What is the target? It is the large ribosomal subunit protein uL23 from the bacterium Treponema pallidum, possibly one domain of it. In bacteria, this protein sits near the exit of the tunnel through which new protein chains leave the ribosome. The sequence used is: MEHTDVVIAPVLTEKSNALRQQGKYVFRVAARATKIQIKQAVTQLFGVTVRRCTVMNVFGKKRRVRHRTGRTSGWKKAIVHVAAGQSIGVLERA

What is the binder? It is a nanobody, a single antibody domain of 113 residues, numbered here straight along the chain. The starting design is: DVQLVESGGGLVQPGGSLRLSCAASESISGIYLMAWYRQGPGEQRELVAVITSGGIADYADSVKGRFTISRDNAKNMVYLLMSNLRPEDTAVYYCNRDTNAPWGQGTQVTVSS

A model of the two together, with the target as the first chain:
Amino acid sequence: MEHTDVVIAPVLTEKSNALRQQGKYVFRVAARATKIQIKQAVTQLFGVTVRRCTVMNVFGKKRRVRHRTGRTSGWKKAIVHVAAGQSIGVLERA
Amino acid sequence: DVQLVESGGGLVQPGGSLRLSCAASESISGIYLMAWYRQGPGEQRELVAVITSGGIADYADSVKGRFTISRDNAKNMVYLLMSNLRPEDTAVYYCNRDTNAPWGQGTQVTVSS
Repeated sequence: MEHTDVVIAPVLTEKSNALRQQGKYVFRVAARATKIQIKQAVTQLFGVTVRRCTVMNVFGKKRRVRHRTGRTSGWKKAIVHVAAGQSIGVLERA
Repeated sequence: DVQLVESGGGLVQPGGSLRLSCAASESISGIYLMAWYRQGPGEQRELVAVITSGGIADYADSVKGRFTISRDNAKNMVYLLMSNLRPEDTAVYYCNRDTNAPWGQGTQVTVSS
């Protein structure tokens, strides 16, 4: 799995913005991605050392499709804590 | 280093639309994240929108639903379509791949009646 397939997109909510001030970055990640794969992908994509990675599942919404009820796909969120003194520059305030 | 040139800004009335462009001097296809930022008078530069090399975007809460970032890797362009503009969107807009990389001149957007 390519690193860009593991880390799908950054998450830019107000909560994630507050976490970035603490050196923690929130990403949408592949549902099958492990903590090890996520740490490796973040390290390679951004050139940072990852101290900690926490993952959690985010449930999908209910929806109806052609007389059936189902859920949209959920997604997986990762919170990545980078080493002190490092940052993911594209996501920082200037 | 990739050089980035912003354009497309201007004076617009509230509720109006503008499309900003960012031209890169080199290929952007290998650059995982491209982003738009803005800096209002007396403020720090803030992240507005981000887009992955695969075309997946996210936005700051203040602009979500009104702004659309896109990229054209073949043309080495990044765009920001701004709709339903408000006076608080007044700022100099910049694109970049990293806040530690050199900034361009930016493009001024002024929303005023």

Where does it sit? It covers a mostly greasy patch of the target, built from the strand residues Ile8, Ala9 and Pro10, the neighbouring Leu12, the helix residues Leu45 and Phe46, and the stretch from Gly89 to Ala94. Glu14 and Glu92 add negative charge, and Arg93 adds positive charge. On the binder, Tyr32 and Leu33 in the first loop meet Phe46; Val50, Thr52, Ile56 and Asp58 in the second loop line up along Ile8 to Leu12; and Asp98 and Thr99 in the third loop meet Gly89. Framework residues such as Tyr37, Arg45, Leu47 and Asp61 fill in around them.

How far can the answers below be trusted? The structures and the binding effects are all computed, and however plausible they look, nothing here has been measured.

The first round makes the edit p.Val50Ile in the second loop. In the starting design, which is the first baseline, binder Val50 rests against target Pro10 and Leu12. Is the p.Val50Ile variant predicted to be the better binder here?

No, it is predicted worse, so the baseline stays. Ile50 still touches Leu12 but no longer Pro10. Elsewhere, binder Thr99 loses its backbone-to-backbone hydrogen bond with Gly89, while Tyr32 gains one to the backbone of Ile8. The likely reason is size: the slightly bulkier side chain seems to suit this spot less well.

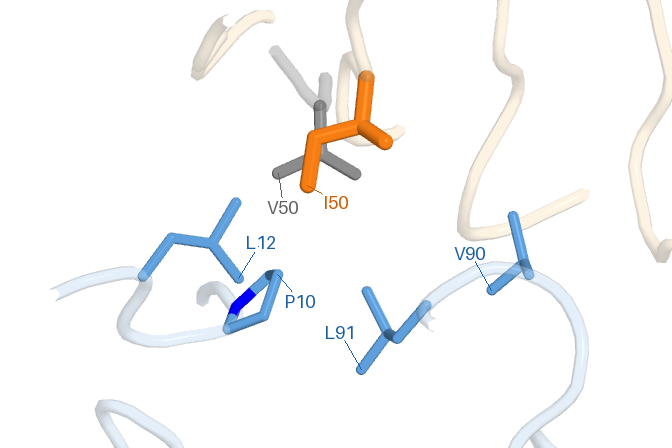
The edit p.Val50Ile beside target Pro10, Leu12, Val90 and Leu91, with the old side chain in gray, the new one in orange and the target in blue. These views use one predicted model apiece and draw its polar contacts as dashes; the discussion ignores those that don't recur across predictions.

The next round turns to the third loop with p.Asp98Phe. Binder Asp98 lies against target Gly89. I'm deciding whether to order this variant; does it bind better or worse than the baseline?

Worse; binding is predicted to drop by a large margin, and the baseline stays. The model gives no trustworthy placement for the variant, so there are no new contacts to interpret. The edit swaps a small charged side chain for a large aromatic one, and losing the negative charge is one possible cause.

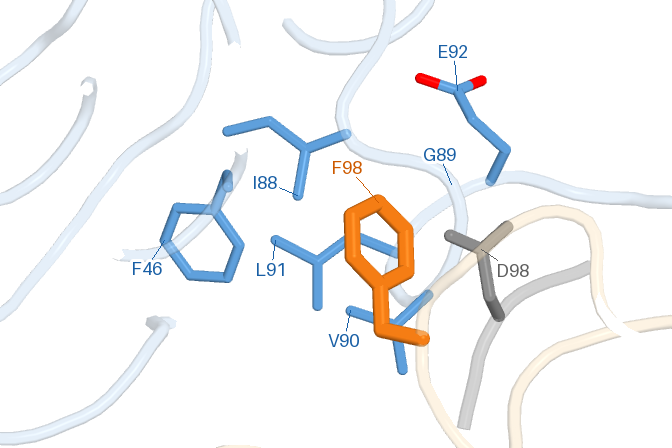
The edit p.Asp98Phe laid onto the earlier design's pose, near target Phe46, Ile88, Gly89, Val90, Leu91 and Glu92.

What about the neighbour, with p.Thr99Lys? Binder Thr99 shares a backbone-to-backbone hydrogen bond with Gly89, adds another from its side chain to the Gly89 backbone, and touches Ala94. Is binding better after this edit, or not?

Not; it is predicted to be worse, and the baseline stays. Lys99 keeps the backbone pairing and reaches Gly89 and Glu92, but loses Ala94 and the side-chain hydrogen bond. Binder Asp61 also picks up contact with Thr13. A positive lysine near negative Glu92 sounds attractive, yet the cost of crowding a charged side chain against this surface probably outweighs it.

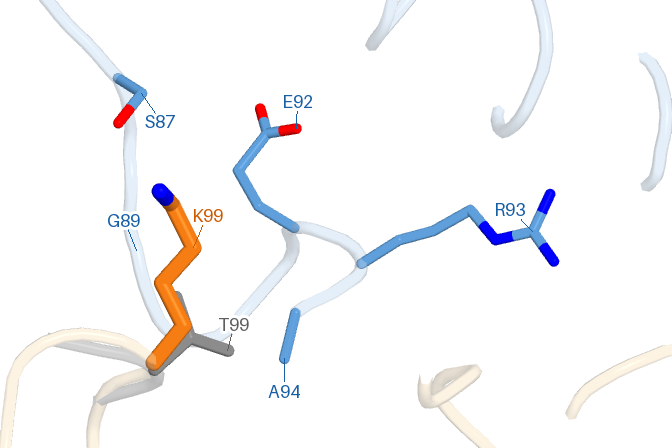
The edit p.Thr99Lys with target Ser87, Gly89, Glu92, Arg93 and Ala94.

Could a small greasy side chain serve at position 98? This round tries p.Asp98Val, again replacing the aspartate that lies against Gly89. Is the variant predicted to be the better binder?

No, it is predicted far worse, and the baseline stays. Once more the model offers no placement worth reading, so contacts cannot explain the fall. Valine is uncharged and cannot hydrogen-bond through its side chain, so lost charge or polarity is a reasonable suspect.

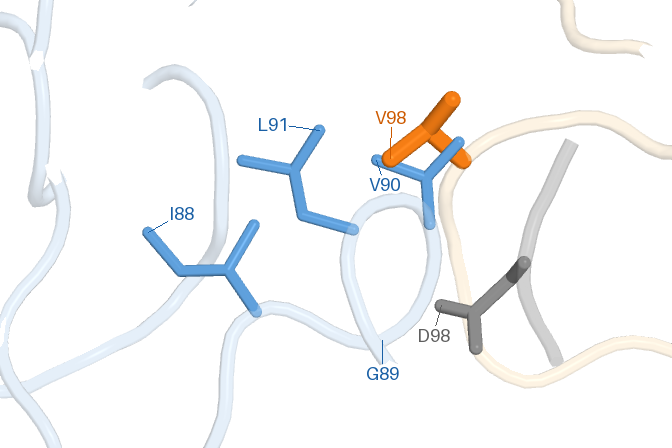
The edit p.Asp98Val laid onto the earlier design's pose, near target Ile88, Gly89, Val90 and Leu91.

Now a gentle trim in the second loop, p.Ile56Val. Binder Ile56 rests on target Ile8 and Ala9. I'm deciding whether to order this one; does it bind better or worse than the baseline?

Neither; it is predicted to be about the same, and the baseline stays. Val56 touches the same two residues. Both side chains are greasy and branched, so the smaller one probably does the same job.

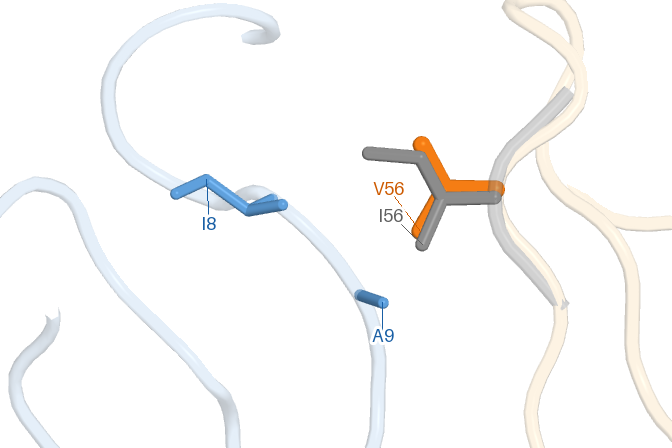
The edit p.Ile56Val against target Ile8 and Ala9.

Two positions along, the edit is p.Asp58Tyr. Binder Asp58 touches target Leu12, and its side chain hydrogen-bonds to the Leu12 backbone. Is binding better after this edit, or not?

Not; it is predicted to be much worse, and the baseline stays. Tyr58 spreads over Pro10, Val11 and Leu12 but gives up the hydrogen bond. More contact does not mean better binding here; the likely problem is the bulk of the ring.

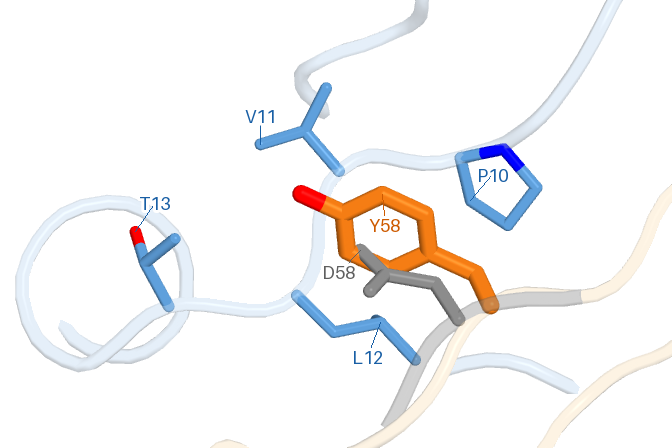
The edit p.Asp58Tyr with target Pro10, Val11, Leu12 and Thr13.

What can be done with a residue that does little? This round makes the edit p.Asn100Arg in the third loop, where binder Asn100 has no lasting contact with the target. Is the variant predicted to be the better binder?

Yes, it is predicted better, and p.Asn100Arg becomes part of the new baseline. Arg100 makes only faint contact with Ser87 and Gly89. That is too little to account for the gain, so the cause stays open.

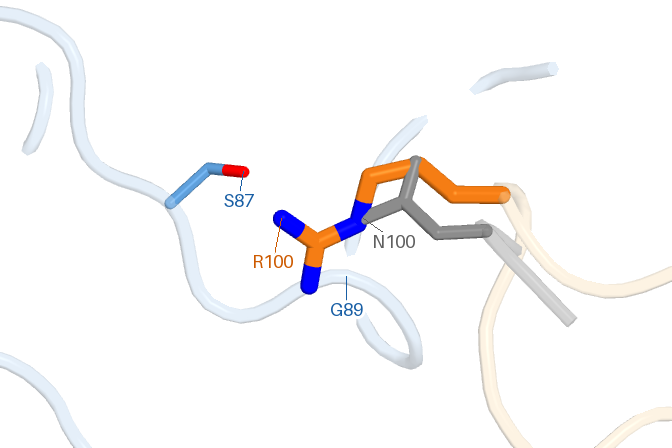
The edit p.Asn100Arg near target Ser87 and Gly89.

Back at position 98, the edit is p.Asp98Asn, which keeps the size and removes the charge. Binder Asp98 still lies against Gly89 in the baseline. I'm deciding whether to order this variant; does it bind better or worse?

Worse; binding is predicted to drop, and the baseline stays. Asn98 touches Gly89 just as the aspartate does, so the listed contacts show no loss. Since the two side chains are nearly the same size, the missing negative charge is the natural suspect.

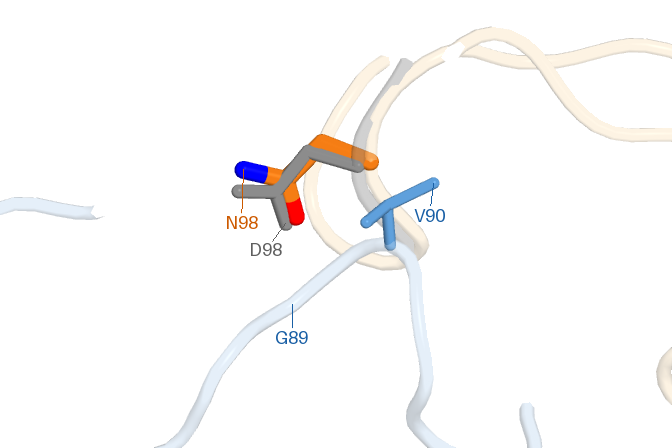
The edit p.Asp98Asn with target Gly89 and Val90.

At the edge of the second loop, this round tries p.Tyr59Ile. Binder Tyr59 only grazes target Leu12. Is binding better after this edit, or not?

Not better; it is predicted to be unchanged, and the baseline stays. Ile59 grazes Leu12 in the same way. Binder Asp61 is no longer close to Glu14, easing a like-charge approach, but no benefit shows. A side chain with so little contact probably has little to lose.

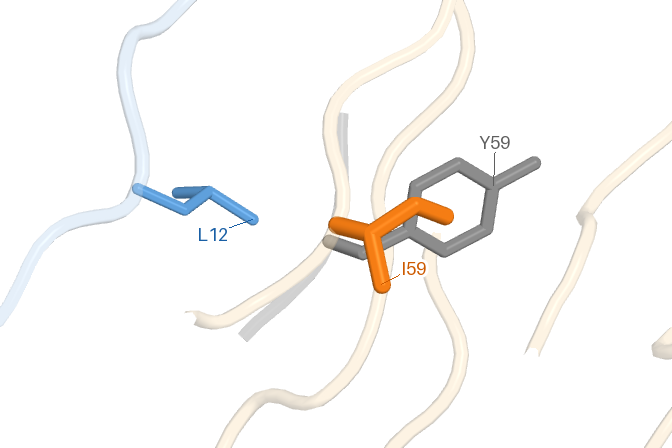
The edit p.Tyr59Ile beside target Leu12.

How much change will position 56 take? The edit is p.Ile56Arg, greasy to positively charged. In the current baseline, binder Ile56 rests on target Ile8 alone. Is this variant predicted to be the better binder?

No, it is predicted comparable, and the baseline stays. Arg56 still rests on Ile8, and it comes near target Arg28, a pairing of like charges that should not help. Arginine's long carbon chain can cover a greasy neighbour, which may be why no loss appears.

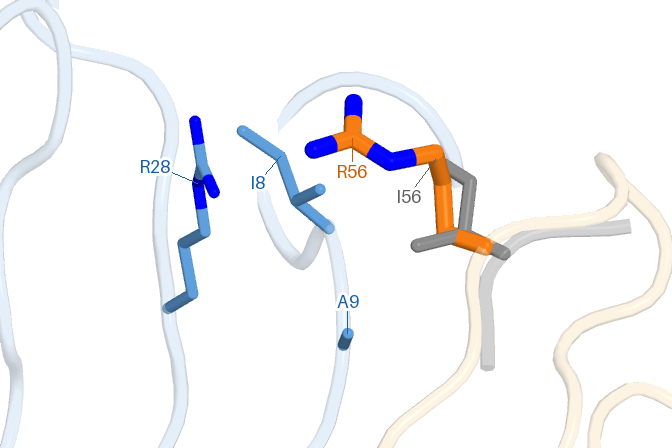
The edit p.Ile56Arg with target Ile8, Ala9 and Arg28.

Position 58 returns with p.Asp58Thr. Binder Asp58 still touches Leu12 and hydrogen-bonds to its backbone. I'm deciding whether to order this variant; does it bind better or worse than the baseline?

Neither; it is predicted to be about the same, and the baseline stays. Thr58 keeps touching Leu12, and its side chain now hydrogen-bonds to the backbone of Pro10. Elsewhere, Val50 loses Leu12, and Asp61 loses its hydrogen bond to the Glu14 backbone. A small side chain that can still hydrogen-bond seems acceptable here.

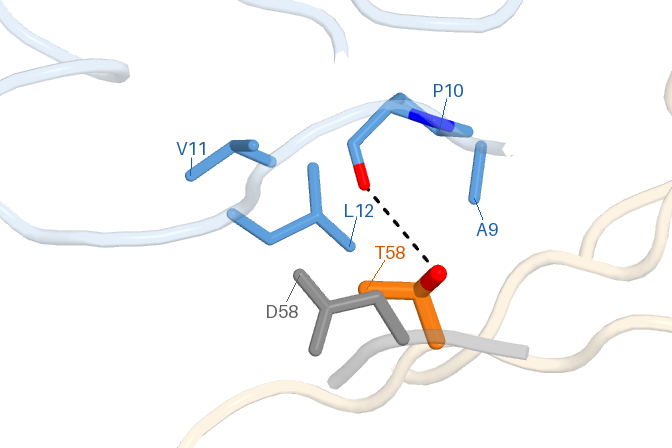
The edit p.Asp58Thr with target Ala9, Pro10, Val11 and Leu12.

The next round makes p.Thr99Ile. Binder Thr99 still has its backbone pairing with Gly89, its side-chain hydrogen bond to the Gly89 backbone, and its contact with Ala94. Is binding better after this edit, or not?

Better, yes, by prediction, and p.Thr99Ile joins p.Asn100Arg in the baseline. Ile99 gives up the side-chain hydrogen bond but keeps the backbone pairing, and it now touches Gly89, Glu92, Arg93 and Ala94. Binder Arg45 also gains a backbone-to-backbone hydrogen bond with Ala94. The likely reason is that a larger, uncharged, greasy side chain covers this stretch better.

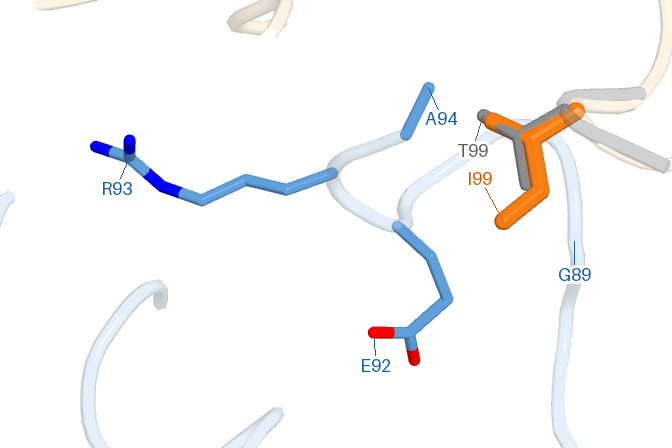
The edit p.Thr99Ile with target Gly89, Glu92, Arg93 and Ala94.

Does position 100 accept an aromatic ring? The edit is p.Arg100Tyr, replacing the binder arginine that makes faint contact with Ser87 and Gly89. Is the variant predicted to be the better binder?

No, it is predicted far worse, and the baseline stays. The model cannot place this variant reliably, so the contacts give no explanation. The swap removes a positive charge and adds a ring, and either could matter.

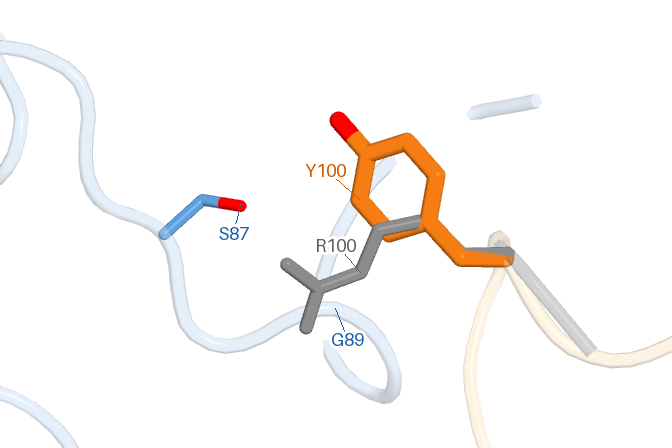
The edit p.Arg100Tyr laid onto the earlier design's pose, near target Ser87 and Gly89.

Would p.Asp58Tyr fare differently now that the baseline carries Ile99 and Arg100? Binder Asp58 still touches Leu12 and hydrogen-bonds to its backbone. I'm deciding whether to order this version; does it bind better or worse?

Worse; binding is again predicted to drop sharply, and the baseline stays. Tyr58 covers Ala9, Pro10, Val11 and Leu12 but loses the hydrogen bond. Around it, Leu33 loses Pro10, Thr52 loses Ala9, and Asp61 loses its hydrogen bond to the Glu14 backbone. The large ring probably crowds out its neighbours.

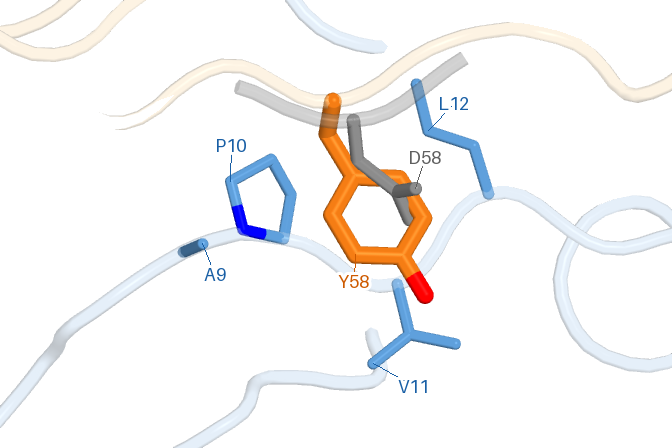
The edit p.Asp58Tyr on the newer baseline, with target Ala9, Pro10, Val11 and Leu12.

And a much smaller side chain in the same place? This round makes p.Asp58Ser, replacing the aspartate that touches Leu12 and hydrogen-bonds to its backbone. Is binding better after this edit, or not?

Better, yes, by prediction, and p.Asp58Ser enters the baseline. Ser58 still touches Leu12, and its side chain hydrogen-bonds to the backbone of Pro10 instead. Small and polar clearly suits the spot in the model, but one hydrogen bond replaces another, so the contacts alone do not explain the gain.

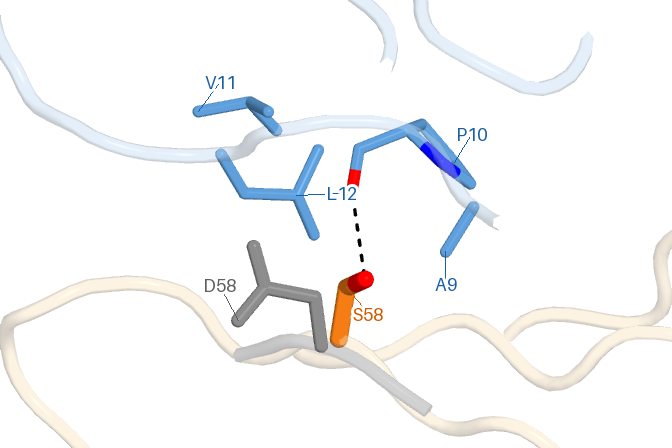
The edit p.Asp58Ser with target Ala9, Pro10, Val11 and Leu12.

In the first loop, the edit is p.Tyr32Trp. Binder Tyr32 touches target Thr4, Leu45 and Phe46, and its side chain hydrogen-bonds to the backbone of Val7. Is this variant predicted to be the better binder?

No, it is predicted comparable, and the baseline stays. Trp32 keeps those three neighbours and adds Val7 and Ile8, but the hydrogen bond goes. Wider aromatic contact probably pays for the lost bond, and no more than that.

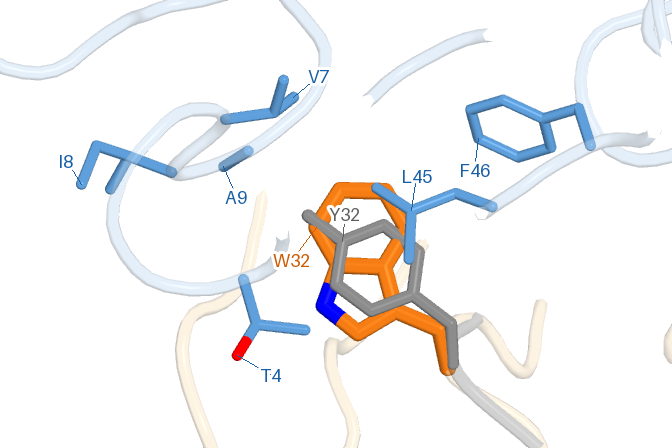
The edit p.Tyr32Trp with target Thr4, Val7, Ile8, Ala9, Leu45 and Phe46.

Does a polar side chain help at position 59? The edit is p.Tyr59Gln, where binder Tyr59 just reaches Leu12. I'm deciding whether to order it; does it bind better or worse than the baseline?

Neither; it is predicted to be about the same, and the baseline stays. Gln59 has the same marginal contact with Leu12, so polarity seems to matter little here.

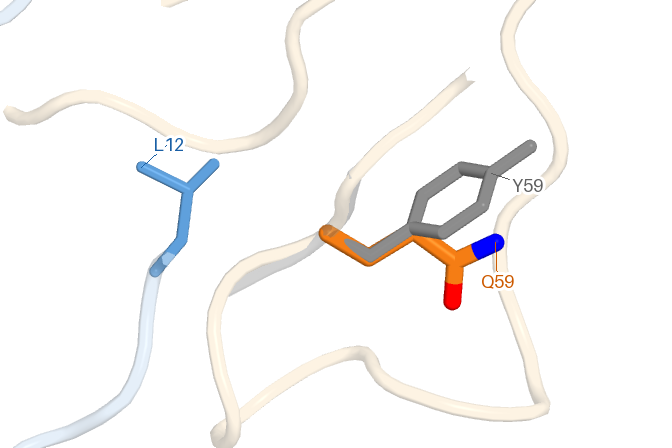
The edit p.Tyr59Gln beside target Leu12.

What if the same residue becomes a proline, with p.Tyr59Pro? Again the old tyrosine has only a light touch on Leu12. Is binding better after this edit, or not?

Not better; it is predicted to be unchanged, and the baseline stays. Pro59 touches Leu12 just as lightly. Even this rigid residue brings no predicted penalty, which fits a position that contributes little.

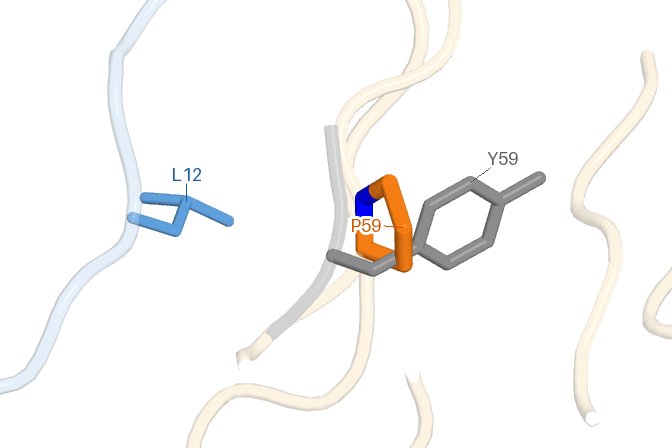
The edit p.Tyr59Pro beside target Leu12.

Which design comes out best? It is the starting nanobody with p.Asp58Ser, p.Thr99Ile and p.Asn100Arg, predicted to bind far better than the start, with a confidently modelled interface. Its sequence is: DVQLVESGGGLVQPGGSLRLSCAASESISGIYLMAWYRQGPGEQRELVAVITSGGIASYADSVKGRFTISRDNAKNMVYLLMSNLRPEDTAVYYCNRDIRAPWGQGTQVTVSS

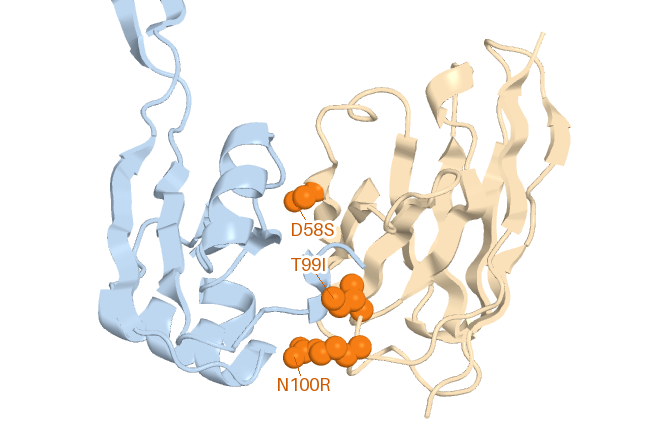
The whole final complex, with the target in pale blue, the binder in pale orange, and the side chains that differ from the start as orange spheres.

So what does this target want from a binder? The predictions favor a greasy side chain at position 99, where isoleucine covers Gly89 to Ala94 and lysine loses ground. They favor keeping aspartate at 98: phenylalanine, valine and even the near-identical asparagine all fall, which points to its negative charge. At 100 they favor arginine over asparagine or tyrosine, for reasons the contacts leave unclear.

In the second loop, position 58 wants something small that can hydrogen-bond to the target's backbone. Serine does best, threonine matches aspartate, and tyrosine fails on two baselines. Valine at 50 is preferred to isoleucine, though only that one swap is tested.

Where is there freedom? Position 56 accepts isoleucine, valine or arginine, position 59 accepts everything tried, and at 32 either tyrosine or tryptophan serves. Leu33, Tyr37 and Leu47 also line the modelled interface, but they are never varied, so their importance is only suggested. What to avoid is bulk at 58, loss of charge at 98, and the assumption that more contact means tighter binding.